# Point mutations in a minibinder against a MazF family transcriptional regulator

The starting design is an 82-residue minibinder directed at a MazF family transcriptional regulator from Paenibacillaceae. All structures and binding outcomes described here are computed, not measured.

Target sequence: MSVSVGAVYWLEVTYPSTDASETRPVAIIEIDHGMPIFVTFVALTHSRIQDFNGRFDKWKVPLFKGRDVGLGDQSFAKVNCIAQVDSTVFHAENYMATLDKIDLHNIRRKVKEFLDSGEEPW

Starting binder sequence: LPRGRLLVLFFPLPRGKGVLVILTVPNDRRKVRRVERFLRREGLRIRAREGRDGEFLIVTFRVDEPLTNAQVVEVLRLARRN

A model of the two together, with the target as the first chain:
Amino acid sequence: MSVSVGAVYWLEVTYPSTDASETRPVAIIEIDHGMPIFVTFVALTHSRIQDFNGRFDKWKVPLFKGRDVGLGDQSFAKVNCIAQVDSTVFHAENYMATLDKIDLHNIRRKVKEFLDSGEEPW
Amino acid sequence: LPRGRLLVLFFPLPRGKGVLVILTVPNDRRKVRRVERFLRREGLRIRAREGRDGEFLIVTFRVDEPLTNAQVVEVLRLARRN
Repeated sequence: MSVSVGAVYWLEVTYPSTDASETRPVAIIEIDHGMPIFVTFVALTHSRIQDFNGRFDKWKVPLFKGRDVGLGDQSFAKVNCIAQVDSTVFHAENYMATLDKIDLHNIRRKVKEFLDSGEEPW
Repeated sequence: LPRGRLLVLFFPLPRGKGVLVILTVPNDRRKVRRVERFLRREGLRIRAREGRDGEFLIVTFRVDEPLTNAQVVEVLRLARRN
């Protein structure tokens, strides 16, 4: 099985800040084709109403084409929720969708901003 | 295919300042000790934090520099060795 940039999978992720695990949708944003094949991903979320006071999370990037690819209308990438893993953890039965290229582009740009910001992931 | 929960995650720290390496293991410290010993033998400055999630031990190594590809491969090998 091979993975591709933009693919979205269900994946169980352990959060560094809480030591808890959840199964979350994650989007693959970069693949290093070495031995092993090493994958960088960001977590996706549905933001229901976290910003009622008019503020917004600067690390959330909306998926403008999320419904078009089967992810729903209120999907976001949380680019601060970034991690790397061996590609073998992605299983075909957990594949959900592939991002539209405009959403992938927006996510990758914001990831660069996050990695330059000095803020810690998760 | 790995069985059960994901054993190893790598979380890049900003500005290339390092990486968090999270091991999720059964309550058996052998894999943790192998990985810690390797990282220290590589001369890496590390700090460890432990937590629990049910029957699993969660160990987070904060490494003060990025790992090389060879170091990543060895961490994966040691974490997966029975």

The binder's first strand lies alongside a target strand, with a backbone hydrogen bond between binder F10 and target Q84. On either side, binder L9 and F11 rest on largely nonpolar surface. The following loop, through P14 and R15, meets the target's C-terminal region, while the binder's second helix covers target P36, F38 and D86. Binder R5, R49, R62 and R80 form salt bridges with target E12, D19, E120 and D86, respectively.

## F11I

Once F11I is introduced, the binder is predicted to hold the target far more tightly. Isoleucine at this first-strand position keeps the phenylalanine's contacts with target P16, A83 and W122 and adds P121. Nearby, binder L9 shifts from target V13 and V85 to A83, and binder P12 meets target Q84. A compact, branched side chain may fit this nonpolar pocket better than an aromatic ring. This design becomes the parent sequence.

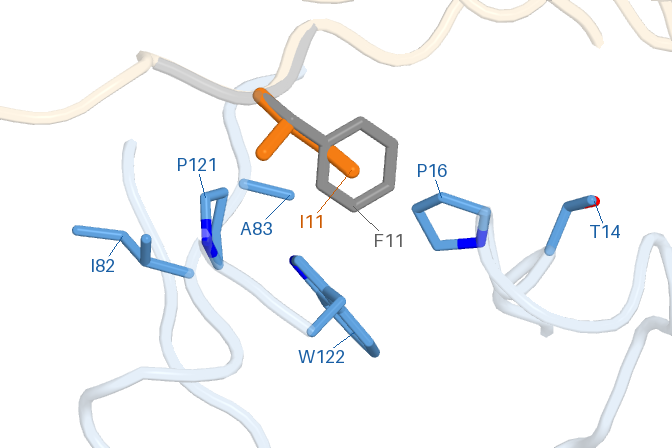
F11I beside target P16, A83, P121 and W122, with the old side chain in gray, the new one in orange and target residues in blue. Dashes in these pictures mark polar contacts in a single prediction; a bond that most other predictions lack is treated as absent in the text.

## R80H

For R80H, the prediction is that binding goes down. Arginine in the second helix forms a salt bridge with target D86, whereas histidine makes no lasting contact. Binder I11 and L20 also lose touch with target P16. Histidine, shorter and mostly neutral, is probably a poor partner for the aspartate. The parent sequence keeps R80.

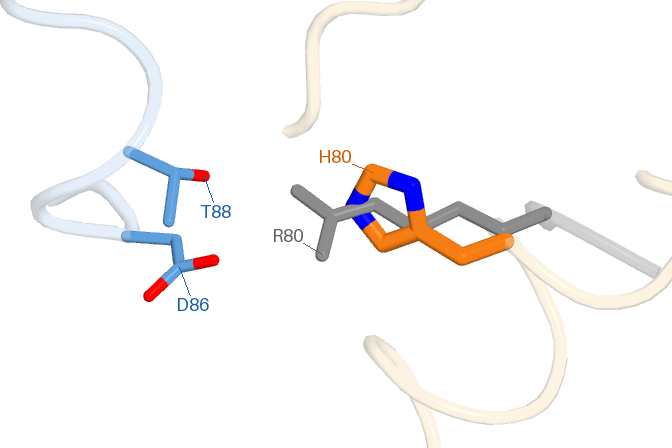
R80H with target D86 and T88.

## I11S

Carrying I11S, the binder has a weaker modelled interaction than the parent sequence. Serine hydrogen-bonds to target W122 and the backbone of I82, but gives up the isoleucine's packing against P16, A83, P121 and W122. The polar bonds apparently do not repay the loss of nonpolar contact, and I11 stays.

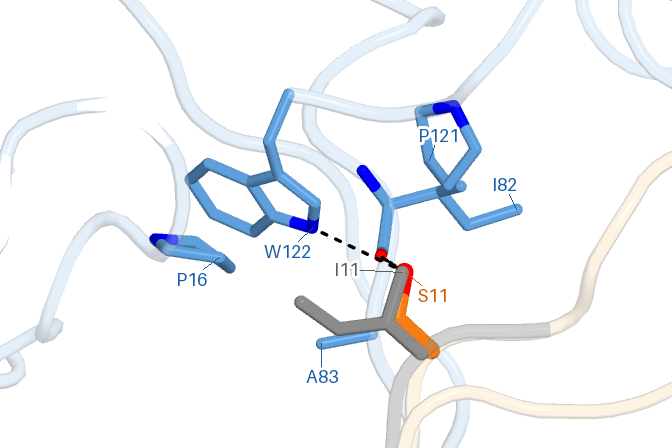
I11S with target P16, I82, A83, P121 and W122.

## N69R

When the binder is modified by N69R, its predicted affinity rises. The asparagine, in the second helix, has no stable partner on the target. Arginine forms a salt bridge with target D32 and hydrogen bonds to the backbone of D32 and P36. Its reach and positive charge probably outweigh the loss of a hydrogen bond between binder T24 and target T14. N69R joins F11I in the parent sequence.

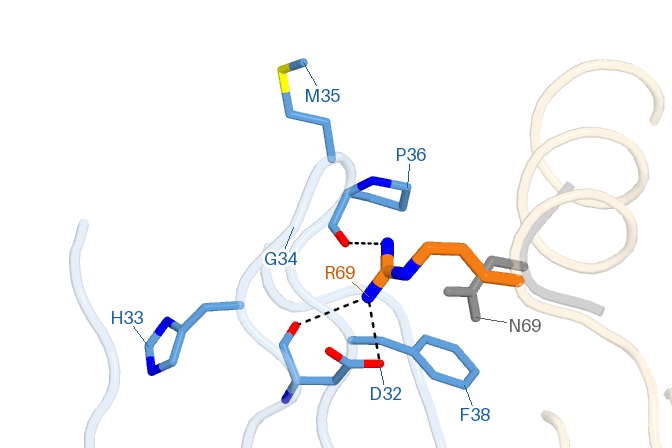
N69R with target D32 through P36, and F38.

## R52K

With R52K in place, the binder is expected to bind far more loosely. In the third strand, arginine and lysine alike only graze target D19, so the local contacts do not explain the drop. Elsewhere, binder P14 parts from target F114 and L115, and binder P12 from target Q84, although binder R69 gains target F38. These changes may reflect a shift in how the binder sits. R52 is retained.

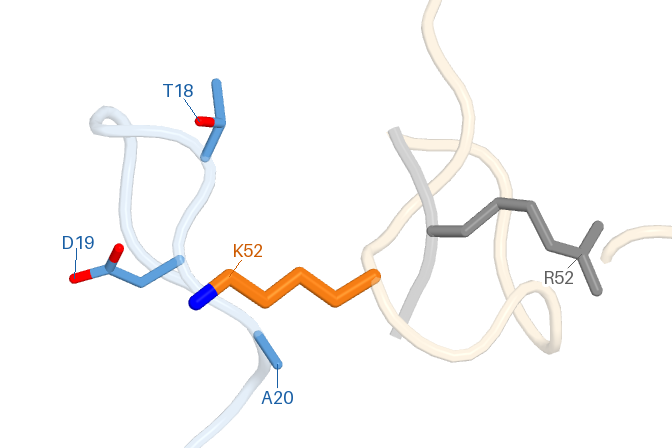
R52K with target T18, D19 and A20, the earlier binder superimposed on the new pose.

## L6P

The computed result for L6P is that binding goes up. Both residues, in the N-terminal loop, lie against target L11, V85 and V89. Binder G4 gains a backbone hydrogen bond with target E12, while binder D53 comes close to the like charge of that glutamate and binder I58 leaves target T14. Proline restricts the backbone and may hold the loop in a shape suited to the new bond. The mutation is carried forward.

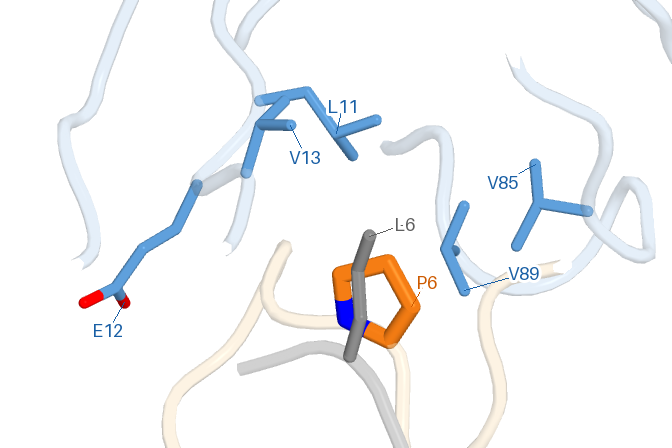
L6P with target L11, E12, V13, V85 and V89.

## L76A

The design bearing L76A roughly matches the parent sequence in predicted binding. In the parent, this second-helix leucine only brushes target P36 and D86; alanine instead contacts target F38. Other contacts are exchanged, with binder V73 gaining target P36 and binder F10 losing target F38. A large side chain seems unnecessary here, but the mutation brings no advantage and L76 remains.

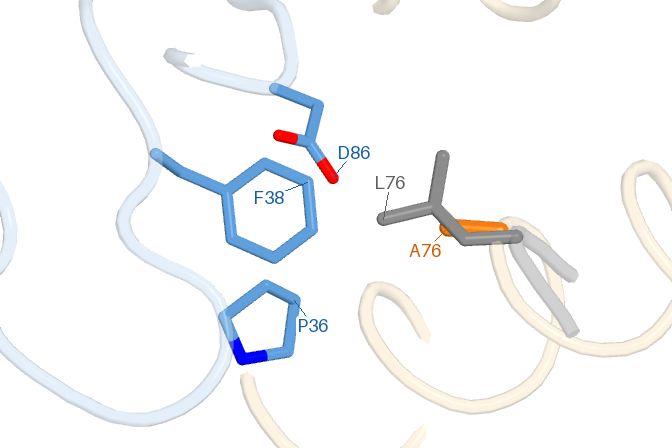
L76A with target P36, F38 and D86.

## R69H

On mutation to R69H, the binder's computed affinity falls. The salt bridge to target D32 and the hydrogen bond to the P36 backbone disappear, leaving histidine in marginal contact with target M35. Binder R3 also loses its hold on target H91 and E93. Like the original asparagine, histidine seems to lack the length and charge needed to engage D32. The parent sequence keeps R69.

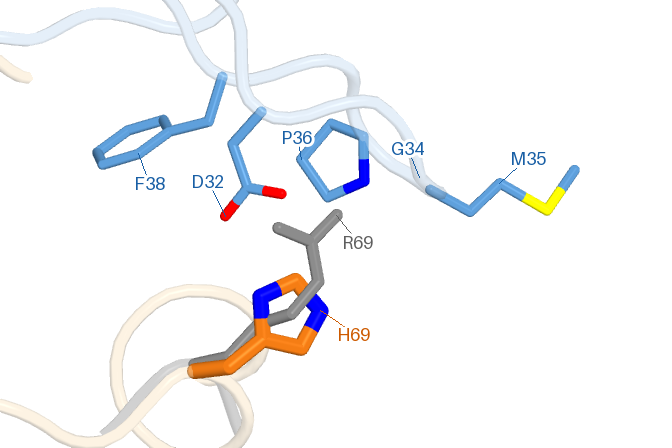
R69H with target D32, G34, M35, P36 and F38.

## V72R

Once V72R is made, the modelled complex is tighter. Valine in the second helix touches only target F38. Arginine preserves that contact, adds a salt bridge to target D32, and both lies against and hydrogen-bonds to target Q84. Binder R69 and V73 also settle onto F38 as binder F10 leaves it. Arginine's nonpolar stem and charged tip plausibly suit an aromatic patch with polar borders. V72R enters the parent sequence.

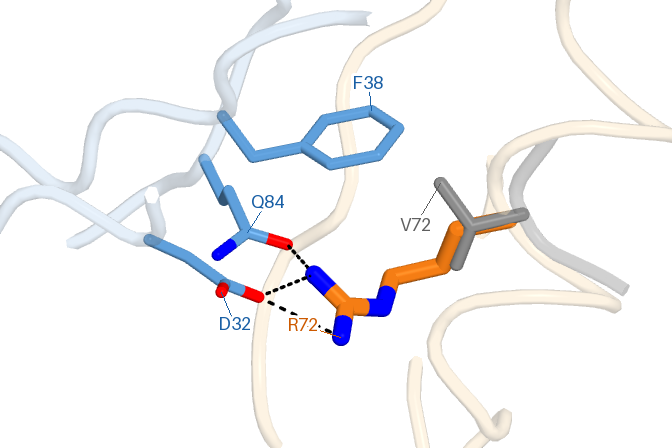
V72R with target D32, F38 and Q84.

## K17Q

For K17Q, predicted binding is essentially flat. Neither lysine nor glutamine at this second-strand position makes a persistent contact with the target, so the charge appears to matter little to the interface. The mutation is not kept.

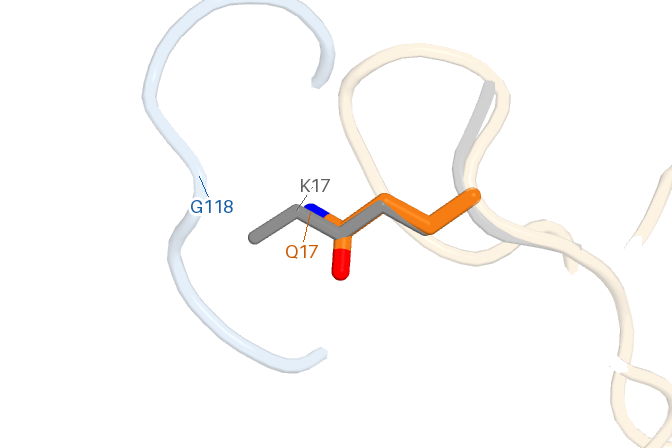
K17Q with target G118.

## E65K

Carrying E65K, the binder is expected to interact about as strongly as the parent sequence. This loop residue lies away from the target in both designs, which probably explains why even a charge reversal is tolerated. E65 stays.

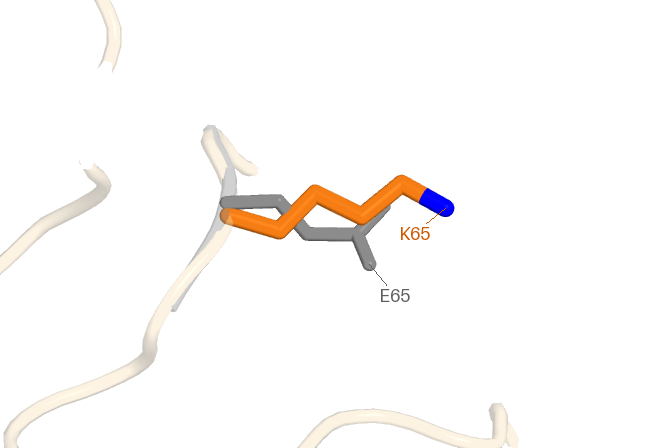
E65K, with no target residue near enough to be drawn.

## D53E

When D53E alters the binder, its modelled affinity holds steady. Aspartate in the third strand hydrogen-bonds to target S21 and sits near the negative charge of target E12. Glutamate keeps that bond and also reaches target A20 and the S21 backbone, but remains close to E12. The added contacts seem to be worth little, and the likely repulsion persists. The parent sequence is unchanged.

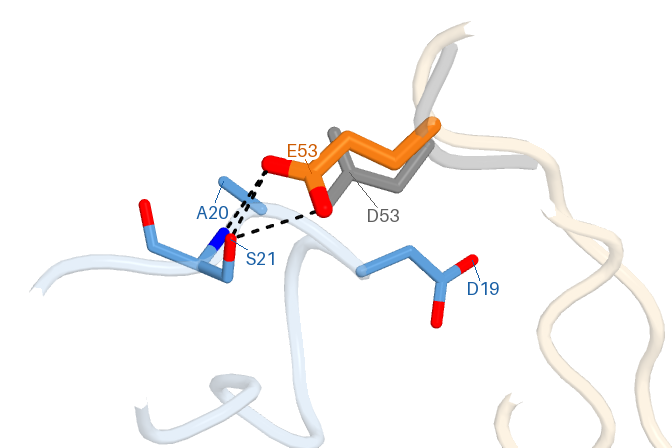
D53E with target D19, A20 and S21.

## I11Q

With I11Q introduced, the binder is predicted to bind more loosely. Glutamine still contacts target P121 and W122 and hydrogen-bonds to the I82 backbone, but loses P16 and A83. Taken with serine and phenylalanine, this suggests that the pocket prefers a medium-sized aliphatic side chain to a polar or aromatic one. I11 is retained.

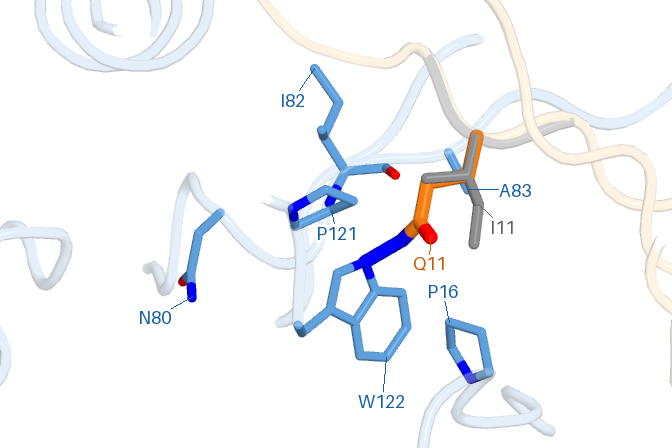
I11Q with target P16, I82, A83, P121 and W122.

## P2I

The prediction for P2I is that binding stays level. Proline, near the binder's N-terminus, only skims target E12. Isoleucine rests against target H91 and E93, its backbone hydrogen-bonds to target N94, and binder L1 gains contacts with target W10, E93 and N94. In exchange, the salt bridges from binder R3 and R5 and the backbone bond from binder G4 are lost. Gains and losses appear to cancel, and P2 remains.

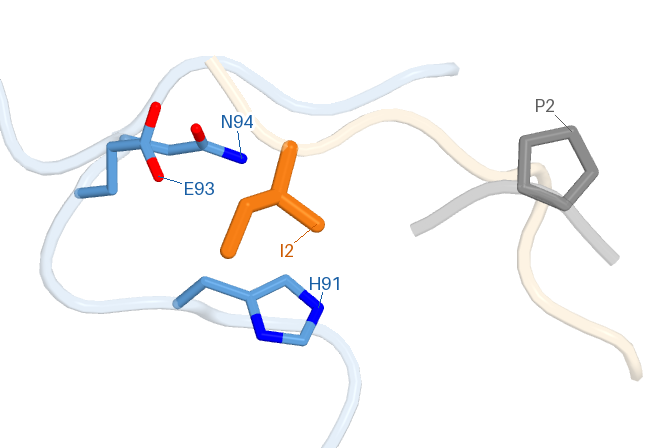
P2I with target H91, E93 and N94, the earlier binder superimposed on the new pose.

## F10R

The design bearing F10R has a far weaker computed interaction than the parent sequence. Arginine preserves the first strand's backbone bond and packing with target Q84 and even adds a hydrogen bond to it, so these contacts do not account for the result. Farther away, binder G4 and R5 lose contacts with target E12, and R5 its hydrogen bond to target T14. A new positive charge near binder R72, which also engages Q84, might unsettle the fit. F10 is kept.

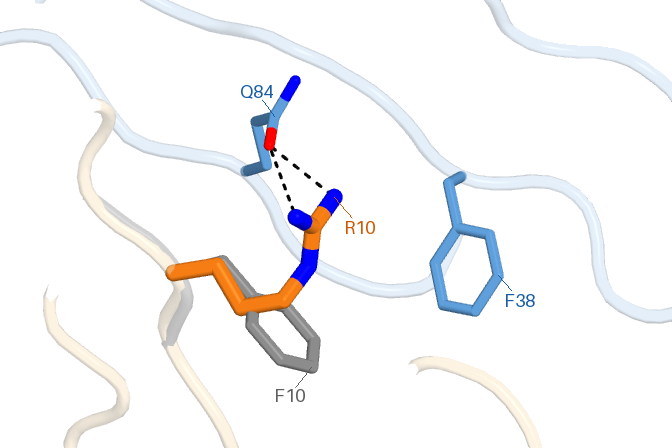
F10R with target F38 and Q84.

## G4L

When the binder is modified by G4L, its predicted affinity falls sharply. Leucine reaches target H91, but the glycine's backbone hydrogen bond to target E12 is gone. Despite some new contacts elsewhere, binder R3 loses its salt bridge to target E93, R5 its hydrogen bond to target T14, and L9 its contact with target F41. Glycine may permit a loop conformation that leucine cannot readily adopt. The parent sequence keeps G4.

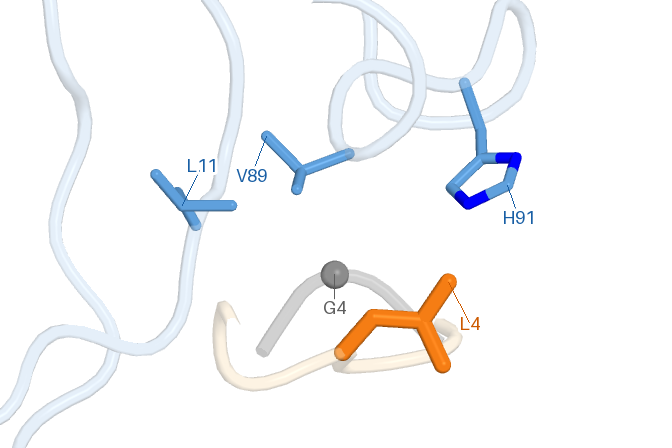
G4L with target L11, V89 and H91.

## L76V

Once L76V is made, the binder is expected to bind much as before. In the current parent sequence, leucine contacts target P36, F38 and D86, and valine retains only F38. As with alanine, shortening this helix side chain seems to cost little. The mutation is not carried forward.

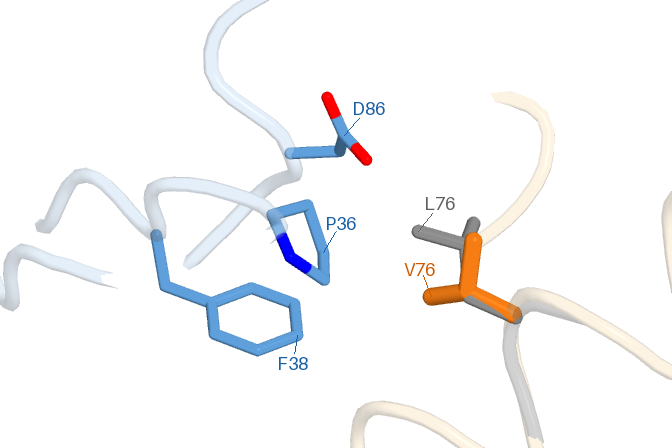
L76V with target P36, F38 and D86.

## R3K

For R3K, computed binding is about unchanged. Lysine in the N-terminal loop keeps the salt bridge with target E93 and still lies against target H91, though the arginine's hydrogen bond to H91 is lost. A long, positively charged side chain appears sufficient. R3 stays.

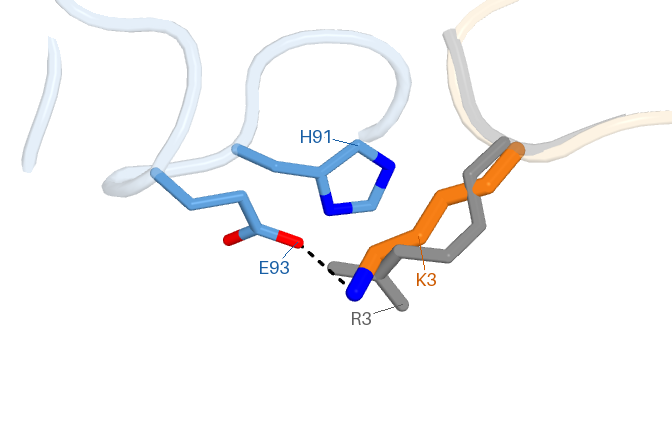
R3K with target H91 and E93.

## L6P, F11I, N69R and V72R together

The best design in the series combines these mutations. It is predicted to bind far more strongly than the starting design, and its interface is modelled with confidence.

Final binder sequence: LPRGRPLVLFIPLPRGKGVLVILTVPNDRRKVRRVERFLRREGLRIRAREGRDGEFLIVTFRVDEPLTRAQRVEVLRLARRN

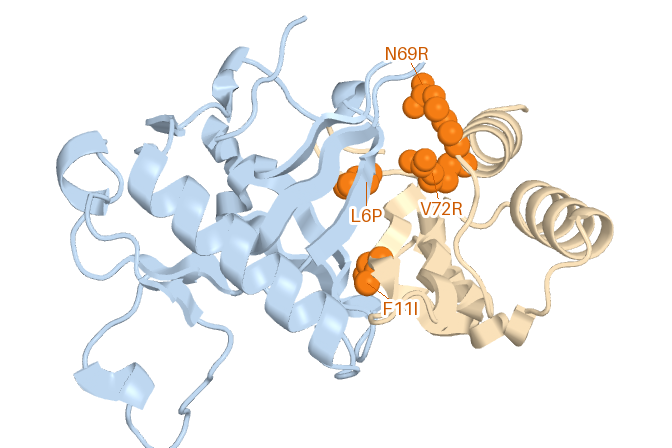
The final complex, with the target in pale blue, the binder in pale orange and the side chains changed by L6P, F11I, N69R and V72R as orange spheres.

## What the target asks of a binder

The predictions favor a first strand paired with the backbone of target Q84, with phenylalanine rather than arginine at binder position 10. At position 11 they favor a compact hydrophobic residue, isoleucine among those tried, to sit between target P16, A83, P121 and W122. Along the second helix they favor long, positive side chains: arginines at 69 and 72 for target D32, and at 80 for target D86. In the N-terminal loop, the preferred combination is glycine at 4, bonded to the backbone of target E12, and proline at 6 against target L11, V85 and V89.

The predictions disfavor polar residues at binder position 11, histidine in place of R69 or R80, and bulk at position 4. They also disfavor lysine at 52, although its own contacts do not show why. The substitutions tried at binder positions 2, 3, 17, 53, 65 and 76 leave modelled binding about the same, making these the likeliest places to tolerate variation.